# Side-chain chemistry of a minibinder against an AraC family regulator

This site on a betaproteobacterial AraC family transcriptional regulator posed a mixed chemical problem. Arginines and glutamines lay beside aromatic and aliphatic side chains, so a binder had to accommodate charge, hydrogen bonding and nonpolar packing on one surface. All structures and binding effects here were computed, and confirming them would take experiments.

Target sequence: MDHHFSRLESPRILIVDDSPPQQRALAELLRRQRYRVSAVSDGHQGYQYALARPPDLILLDVCMPVMDGLAACRLLKADAATRHIPIIFLSAHDDPDERVAGLMAGAVDYVRKPYSAEEVALRVRIHLELARGRARPPRETMRHDPEQVLVDAVRQLLSTHLDALLTLADIADAVGTYEKRLSQVFRQRTGMTVFACLTQQRMERARELLAGTTLDIQDIALQVGYNSAANFATAFRAQMTLTPRAYRQSMRQQGTPP

Starting 86-residue minibinder: MEESVIKKVLKENREKFEKEFEEKGLGEGAKSFLNILFAGADDEPEETQADHLQRVASYFAEEYKSDIFLEIKDKLIEEAEKEKEK

The predicted pose of the binder on its target:
Amino acid sequence: MDHHFSRLESPRILIVDDSPPQQRALAELLRRQRYRVSAVSDGHQGYQYALARPPDLILLDVCMPVMDGLAACRLLKADAATRHIPIIFLSAHDDPDERVAGLMAGAVDYVRKPYSAEEVALRVRIHLELARGRARPPRETMRHDPEQVLVDAVRQLLSTHLDALLTLADIADAVGTYEKRLSQVFRQRTGMTVFACLTQQRMERARELLAGTTLDIQDIALQVGYNSAANFATAFRAQMTLTPRAYRQSMRQQGTPP
Amino acid sequence: MEESVIKKVLKENREKFEKEFEEKGLGEGAKSFLNILFAGADDEPEETQADHLQRVASYFAEEYKSDIFLEIKDKLIEEAEKEKEK
Repeated sequence: MDHHFSRLESPRILIVDDSPPQQRALAELLRRQRYRVSAVSDGHQGYQYALARPPDLILLDVCMPVMDGLAACRLLKADAATRHIPIIFLSAHDDPDERVAGLMAGAVDYVRKPYSAEEVALRVRIHLELARGRARPPRETMRHDPEQVLVDAVRQLLSTHLDALLTLADIADAVGTYEKRLSQVFRQRTGMTVFACLTQQRMERARELLAGTTLDIQDIALQVGYNSAANFATAFRAQMTLTPRAYRQSMRQQGTPP
Repeated sequence: MEESVIKKVLKENREKFEKEFEEKGLGEGAKSFLNILFAGADDEPEETQADHLQRVASYFAEEYKSDIFLEIKDKLIEEAEKEKEK
């Protein structure tokens, strides 16, 4: 008797959406598919819910007060306790930049509002099935470290925005915190400033491009966020003790592997 | 969808609970906590609702280093039991 109930535990879906009518409509749709559904109204609550009681999938609205969906997604994917949870974004507008940002933050899918019940149900089912087939992180080793999660979220954000002009305020907002906390935590945990970390990542990308492509030095400088080849070359030499050209030449003489 | 007894009791006592948190300086954590407790009470069996409450309260007690979250969870359960007896 109890054997069938224990084998048929329904997946838990978390809805993160600041509109009560939309929450109710979506919850009703998903409950008809026999999912267990909970709903919260901002990204911060969504992140805390997932830490306290991990869902099997999150439907995440992009625009919300307090913490928006992109910031919530970045924290969820930076935290070892929650990064395995598939996230599907819901958006009122099909903005290509917003869709790209969501996928860069680690979402598995993106759905435009208004959505059909059939489309949402199908996408939820697909991503639940895909997640079932993947290895999960060991739960017994998961210690929540909010400061390390913040550092990891920032590093990931910087790695996908090397050529962007981001202020410290922009970075703090993107990971759901404020400038003073970000600056303090990042320095304490890494020993460097956020912008020193950005420079380090830019130089790592530059080395990859120098060794693996035939792009002109000026084009490489632009791709990694420098507005002139001269400024790029100065920064590169300061870190590598070689000019970009000399570095490229040394990699070609070594027959650098692909 | 019929509202659970826990959700009803939480709605009726929310201001009282928020006041207790404010007295401890935990007003911001309280809003998130109470909203997340409310989010999980809707469509689950009573045993699962109790597990949800315990898990959420334990997370918040650890995160904010305060047992008040567990105390308020216990009060919520106690009030829900009184409501069922009516």

Each variant carried substitutions in the running best, initially the starting design, and was compared with it.

## Helices 2 and 3 and their connecting loop

Ala39Leu + His52Glu + Phe60Leu altered both contacting helices. The binder's Ala39 had made a backbone hydrogen bond to target Ser38 and rested on target Tyr49. His52 had contacted the target's Tyr49 and Arg53, and Phe60 its Gln48. Predicted binding was far weaker. No reliable complex emerged, and the loss could not be assigned to one substitution.

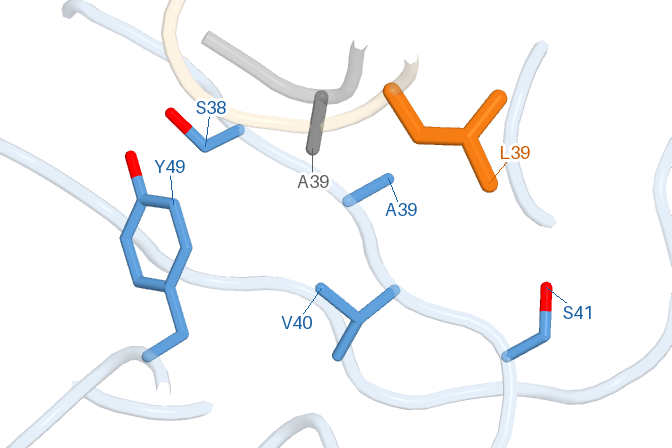
Ala39Leu near target Ser38 and Tyr49, with the old side chain gray, the new one orange and target residues blue. Dashes in these pictures mark polar contacts in a single prediction; the discussion ignores those that don't recur across predictions.

Glu44Leu replaced a loop residue that formed a salt bridge with target Arg53. Computed binding went down sharply, leaving the binder's placement uncertain. Leucine cannot pair with an arginine's charge, which probably explained the loss.

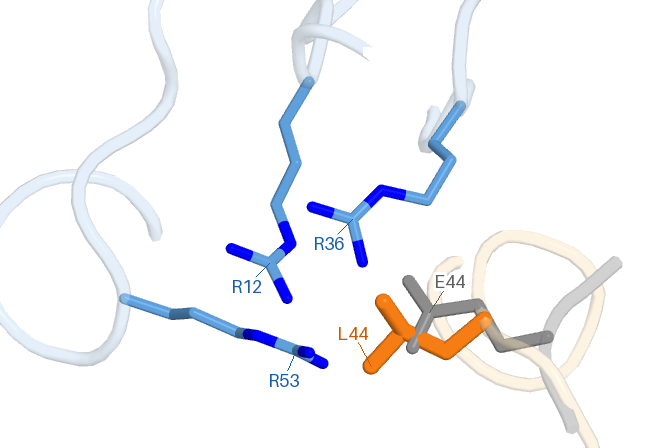
Glu44Leu laid onto the earlier pose, with target Arg12, Arg36 and Arg53.

In Asn35Tyr + Ala39Ile + Tyr64Thr, the original residues had lain against target Gln45, contacted target Ser38 and Tyr49, and grazed target Gln48, respectively. The variant was greatly inferior by the score and had no dependable binding mode. Crowding at position 39 was plausible, although neither larger residue was tested there alone.

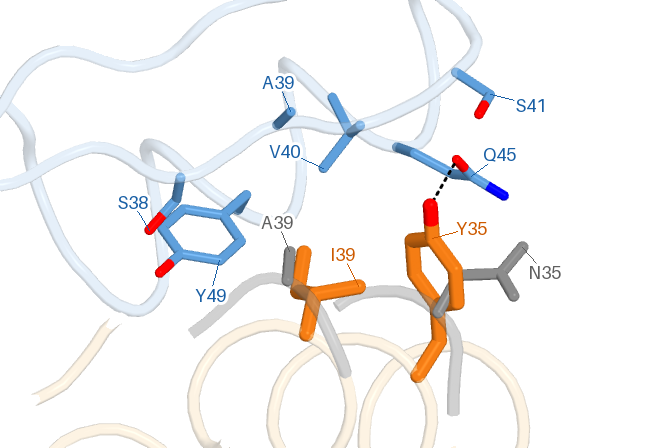
Ala39Ile and Asn35Tyr near target Ser38, Gln45 and Tyr49.

## Contacts around target Tyr49

Ile36Val shortened a helix 2 side chain that packed against the target's Gln45, Gln48 and Tyr49. The variant was expected to be a weaker binder. Valine reached only Tyr49, the binder's His52 lost contact with that ring, and its Arg55 approached the like-charged target Arg139. Removing one carbon apparently left this patch underfilled.

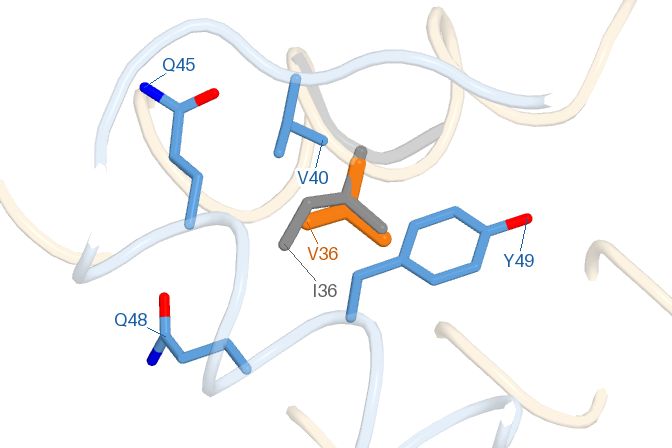
Ile36Val beside target Gln45, Gln48 and Tyr49.

His52Gln exchanged the helix 3 imidazole that lay against target Tyr49 and Arg53 and hydrogen-bonded to the latter. Predicted binding was much weaker, and the complex could not be modelled with confidence. Glutamine can also hydrogen-bond, so the ring's flat shape probably mattered.

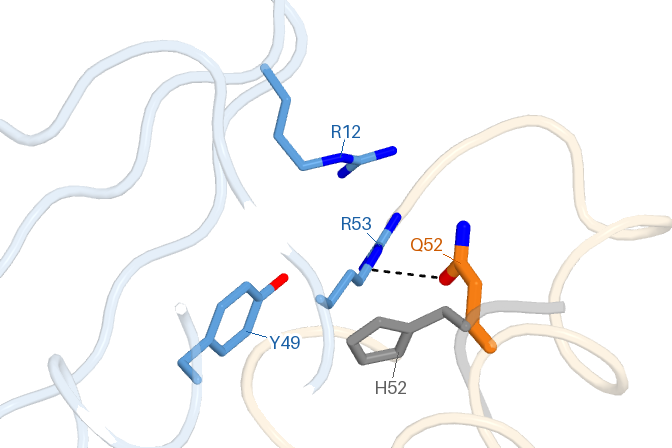
His52Gln with target Arg12, Tyr49 and Arg53.

Ile36Leu + Glu44Tyr + Arg55Met changed the residue covering the target's Gln45, Gln48 and Tyr49, together with two that contacted its Arg53. Computed binding dropped steeply, and no convincing pose remained. Losing the acid at position 44 may have sufficed, so the result said little about leucine or methionine.

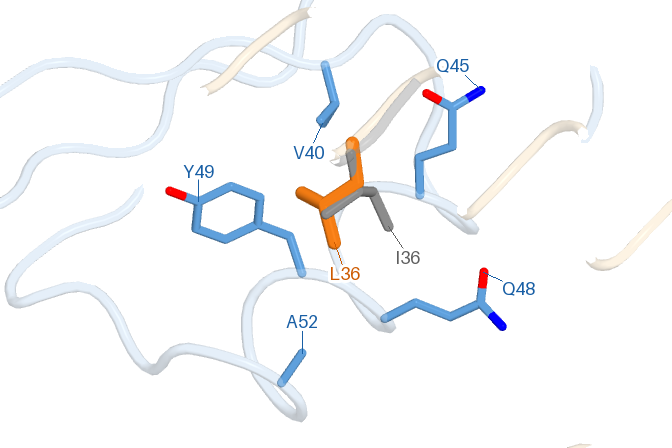
Ile36Leu laid onto the earlier pose, near target Gln45, Gln48 and Tyr49.

## Target Gln48 and the neighboring arginines

Ser32Asn replaced a helix 2 serine that hydrogen-bonded to target Gln48. Predicted binding was stronger, and this variant became the running best. Asparagine kept that bond, added one to target His44 and packed against target Gln45, suggesting that the longer amide bridged partners beyond serine's reach. Elsewhere, the binder's Asp43 gained contact with target Arg36 and Val37, and its Pro45 with target Arg7. Its Ala39 lost the bond to target Ser38, and His52 left target Tyr49.

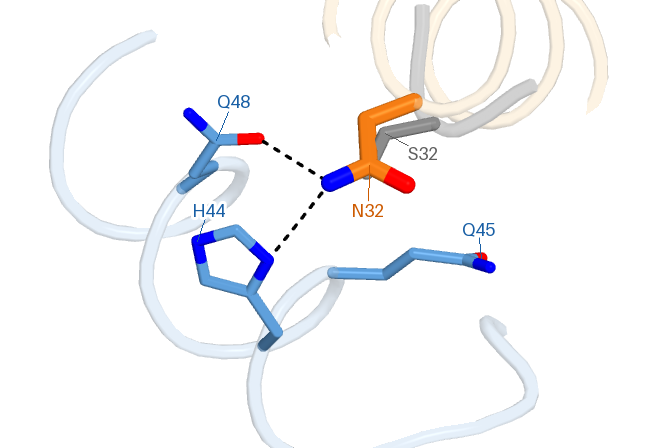
Ser32Asn with target His44, Gln45 and Gln48.

Glu44Asn + Tyr59Val + Tyr64Gln was made with Asn32 in place. Glu44 now paired with target Arg12 and Arg53, Tyr59 covered target Gln48, Leu51 and Ala52, and Tyr64 hydrogen-bonded to target Gln48. By the score, the variant was far inferior. It yielded no trustworthy pose, and the effects of losing a charge and two rings could not be separated.

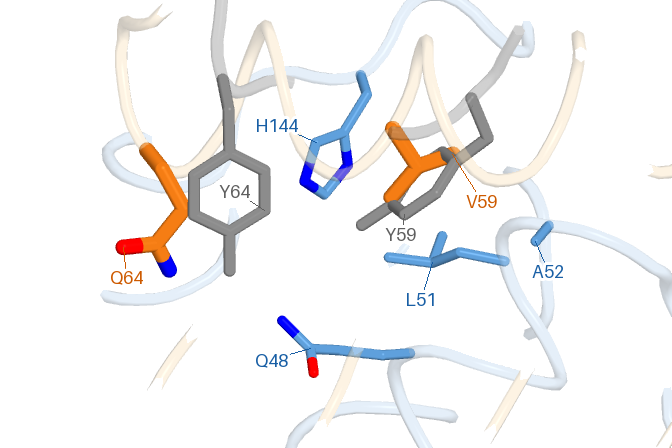
Tyr59Val and Tyr64Gln near target Gln48, Leu51 and Ala52.

Arg55Lys altered a helix 3 residue that rested against target Arg53 despite their shared positive charge. Computed binding went down. Lysine made the same kinds of contact, so these did not explain the result. Arginine's flat guanidinium group may stack against another arginine more comfortably than an amine does.

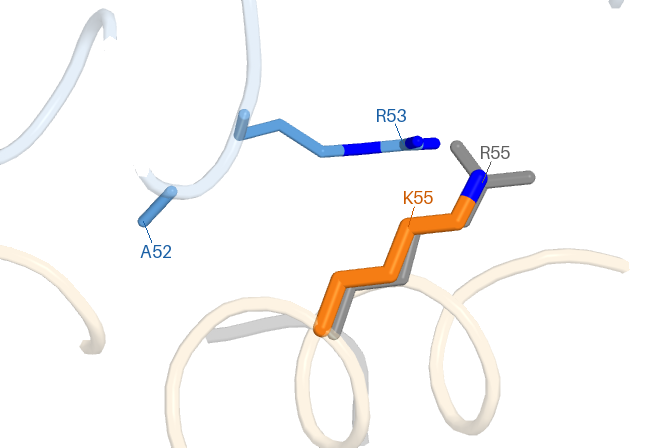
Arg55Lys beside target Ala52 and Arg53.

His52Ile put a branched hydrocarbon in place of the histidine that still touched and hydrogen-bonded to target Arg53. A much weaker binder was expected, and its position on the target was unresolved. Together with the glutamine result, this suggested that the site needed both a ring and polarity.

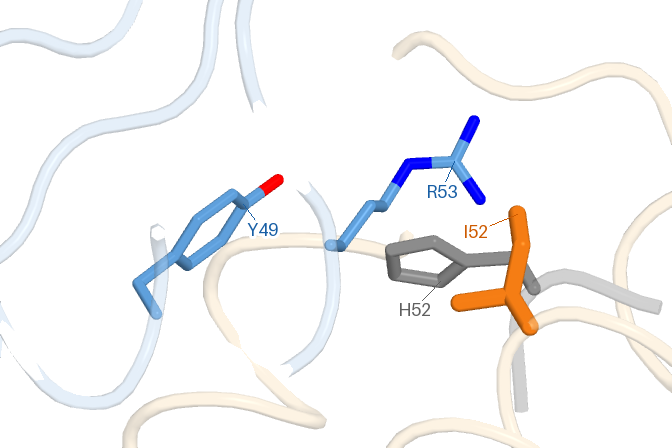
His52Ile near target Tyr49 and Arg53.

Glu44Tyr, now on its own, replaced the salt-bridge partner of target Arg12 and Arg53. Predicted binding was far weaker, without a credible docked arrangement. Tyrosine can interact with arginine through its ring or hydroxyl, but apparently neither compensated for the missing negative charge.

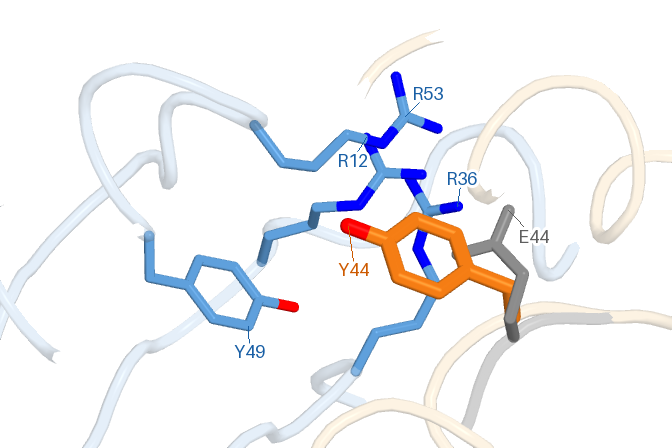
Glu44Tyr laid onto the earlier pose, among target Arg12, Arg36 and Arg53.

## The loop and its flanking helices

Asp43Leu changed a loop residue that formed a salt bridge with target Arg31, hydrogen-bonded to the backbone of target Val37 and touched target Arg36. The variant was inferior by the score. Leucine lay against the target's Arg12, Arg36, Val37 and Ser38, while the binder's Pro45 lost contact with target Arg7 and Arg36. The new packing seemingly did not offset the lost contacts and charge.

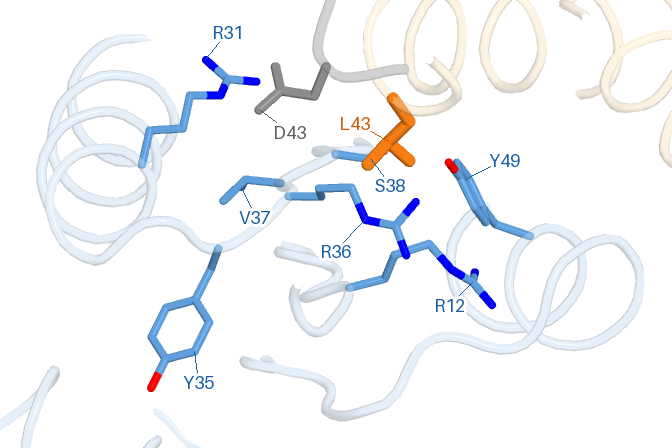
Asp43Leu near target Arg12, Arg31, Arg36, Val37 and Ser38.

Ile36Gln + Gly40Tyr + Thr48Ala involved one residue packed against target Gln48 and Tyr49, and two that only brushed target Ser38 and Leu8, respectively. Computed binding fell a long way, and no pose was well supported. Either polarity at position 36 or bulk in place of the loop glycine could have contributed, but neither was isolated.

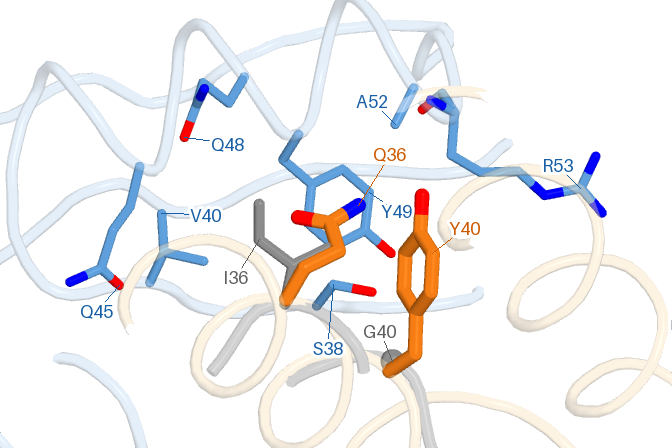
Ile36Gln and Gly40Tyr laid onto the earlier pose, near target Ser38, Gln48 and Tyr49.

Phe60Tyr added a hydroxyl to the helix 3 ring that rested on target Gln48. The result was expected to be a far weaker binder. The tyrosine contacted target Ala52 instead, and the binder's Asn32 and Tyr64 both lost their hydrogen bonds to target Gln48. Asn32 also left target Gln45, although Glu44 gained a salt bridge with target Arg36. The hydroxyl probably disturbed the close fit around the target's Gln48.

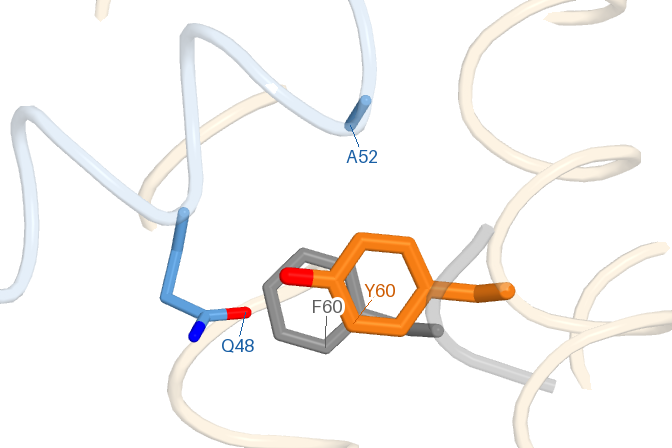
Phe60Tyr with target Gln48 and Ala52.

Asp42Glu + Glu44Asp + Pro45Asp altered the loop. Asp42 had grazed target Arg7, Glu44 had paired with target Arg12 and Arg53, and Pro45 had leaned on target Arg7, Leu8 and Arg36. Computed binding went up, and all three substitutions were kept. Glu42 packed against target Arg31, Asp44 formed salt bridges with target Arg12 and Arg36, and Asp45 made no persistent contact.

The binder's Ile36, Ala39 and His52 regained their contacts with target Gln45, Ser38 and Tyr49, respectively, while Asp43 lost its bonds to target Arg31 and Val37. A more acidic loop may have suited the arginine-rich surface and reseated the helices, but no single substitution could be credited.

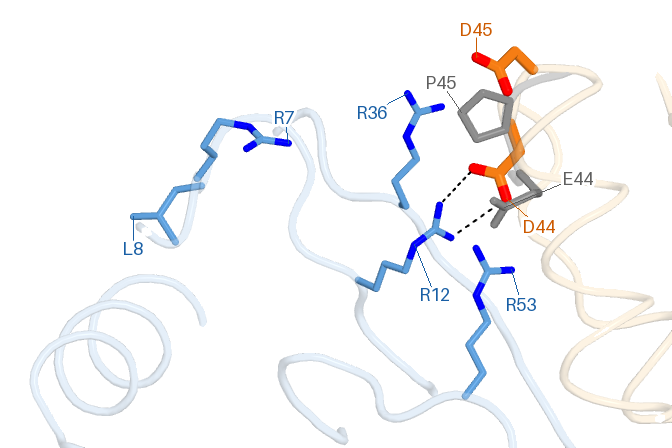
Glu44Asp and Pro45Asp near target Arg7, Leu8, Arg12, Arg36 and Arg53.

## Requirements of the interface

The best design overall carried Ser32Asn + Asp42Glu + Glu44Asp + Pro45Asp. It was far superior to the start by the score, and its interface was predicted with confidence.

Final sequence: MEESVIKKVLKENREKFEKEFEEKGLGEGAKNFLNILFAGAEDDDEETQADHLQRVASYFAEEYKSDIFLEIKDKLIEEAEKEKEK

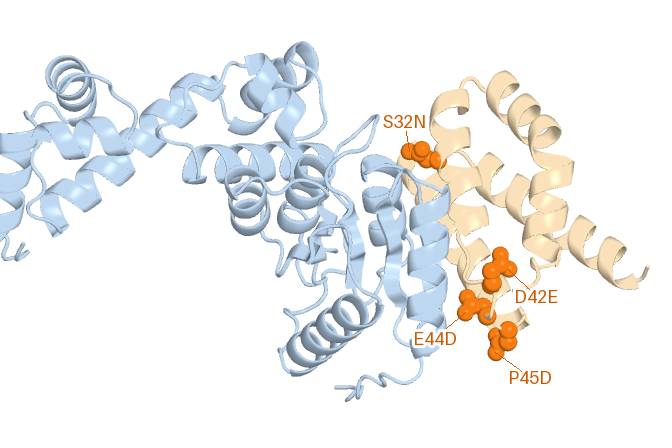
The final complex, with the target pale blue, the binder pale orange and side chains that differ from the start as orange spheres.

On binder helix 2, the predictions favored asparagine at 32 to link target His44 and Gln48, and isoleucine at 36 to cover target Gln45, Gln48 and Tyr49. On helix 3, they favored histidine at 52 and arginine at 55 against target Arg53, and phenylalanine at 60 against target Gln48. The binder's Asn35, Ala39 and Tyr59 also carried contacts, and its Asp51 paired with target Arg53, but none was varied alone.

Facing the target's arginines, the predictions favored an acidic loop, especially a carboxylate at 44, where both glutamate and aspartate formed salt bridges. They argued against neutral residues at 44, leucine at 43, a shorter side chain at 36, replacement of the imidazole at 52, lysine at 55 and an added hydroxyl at 60.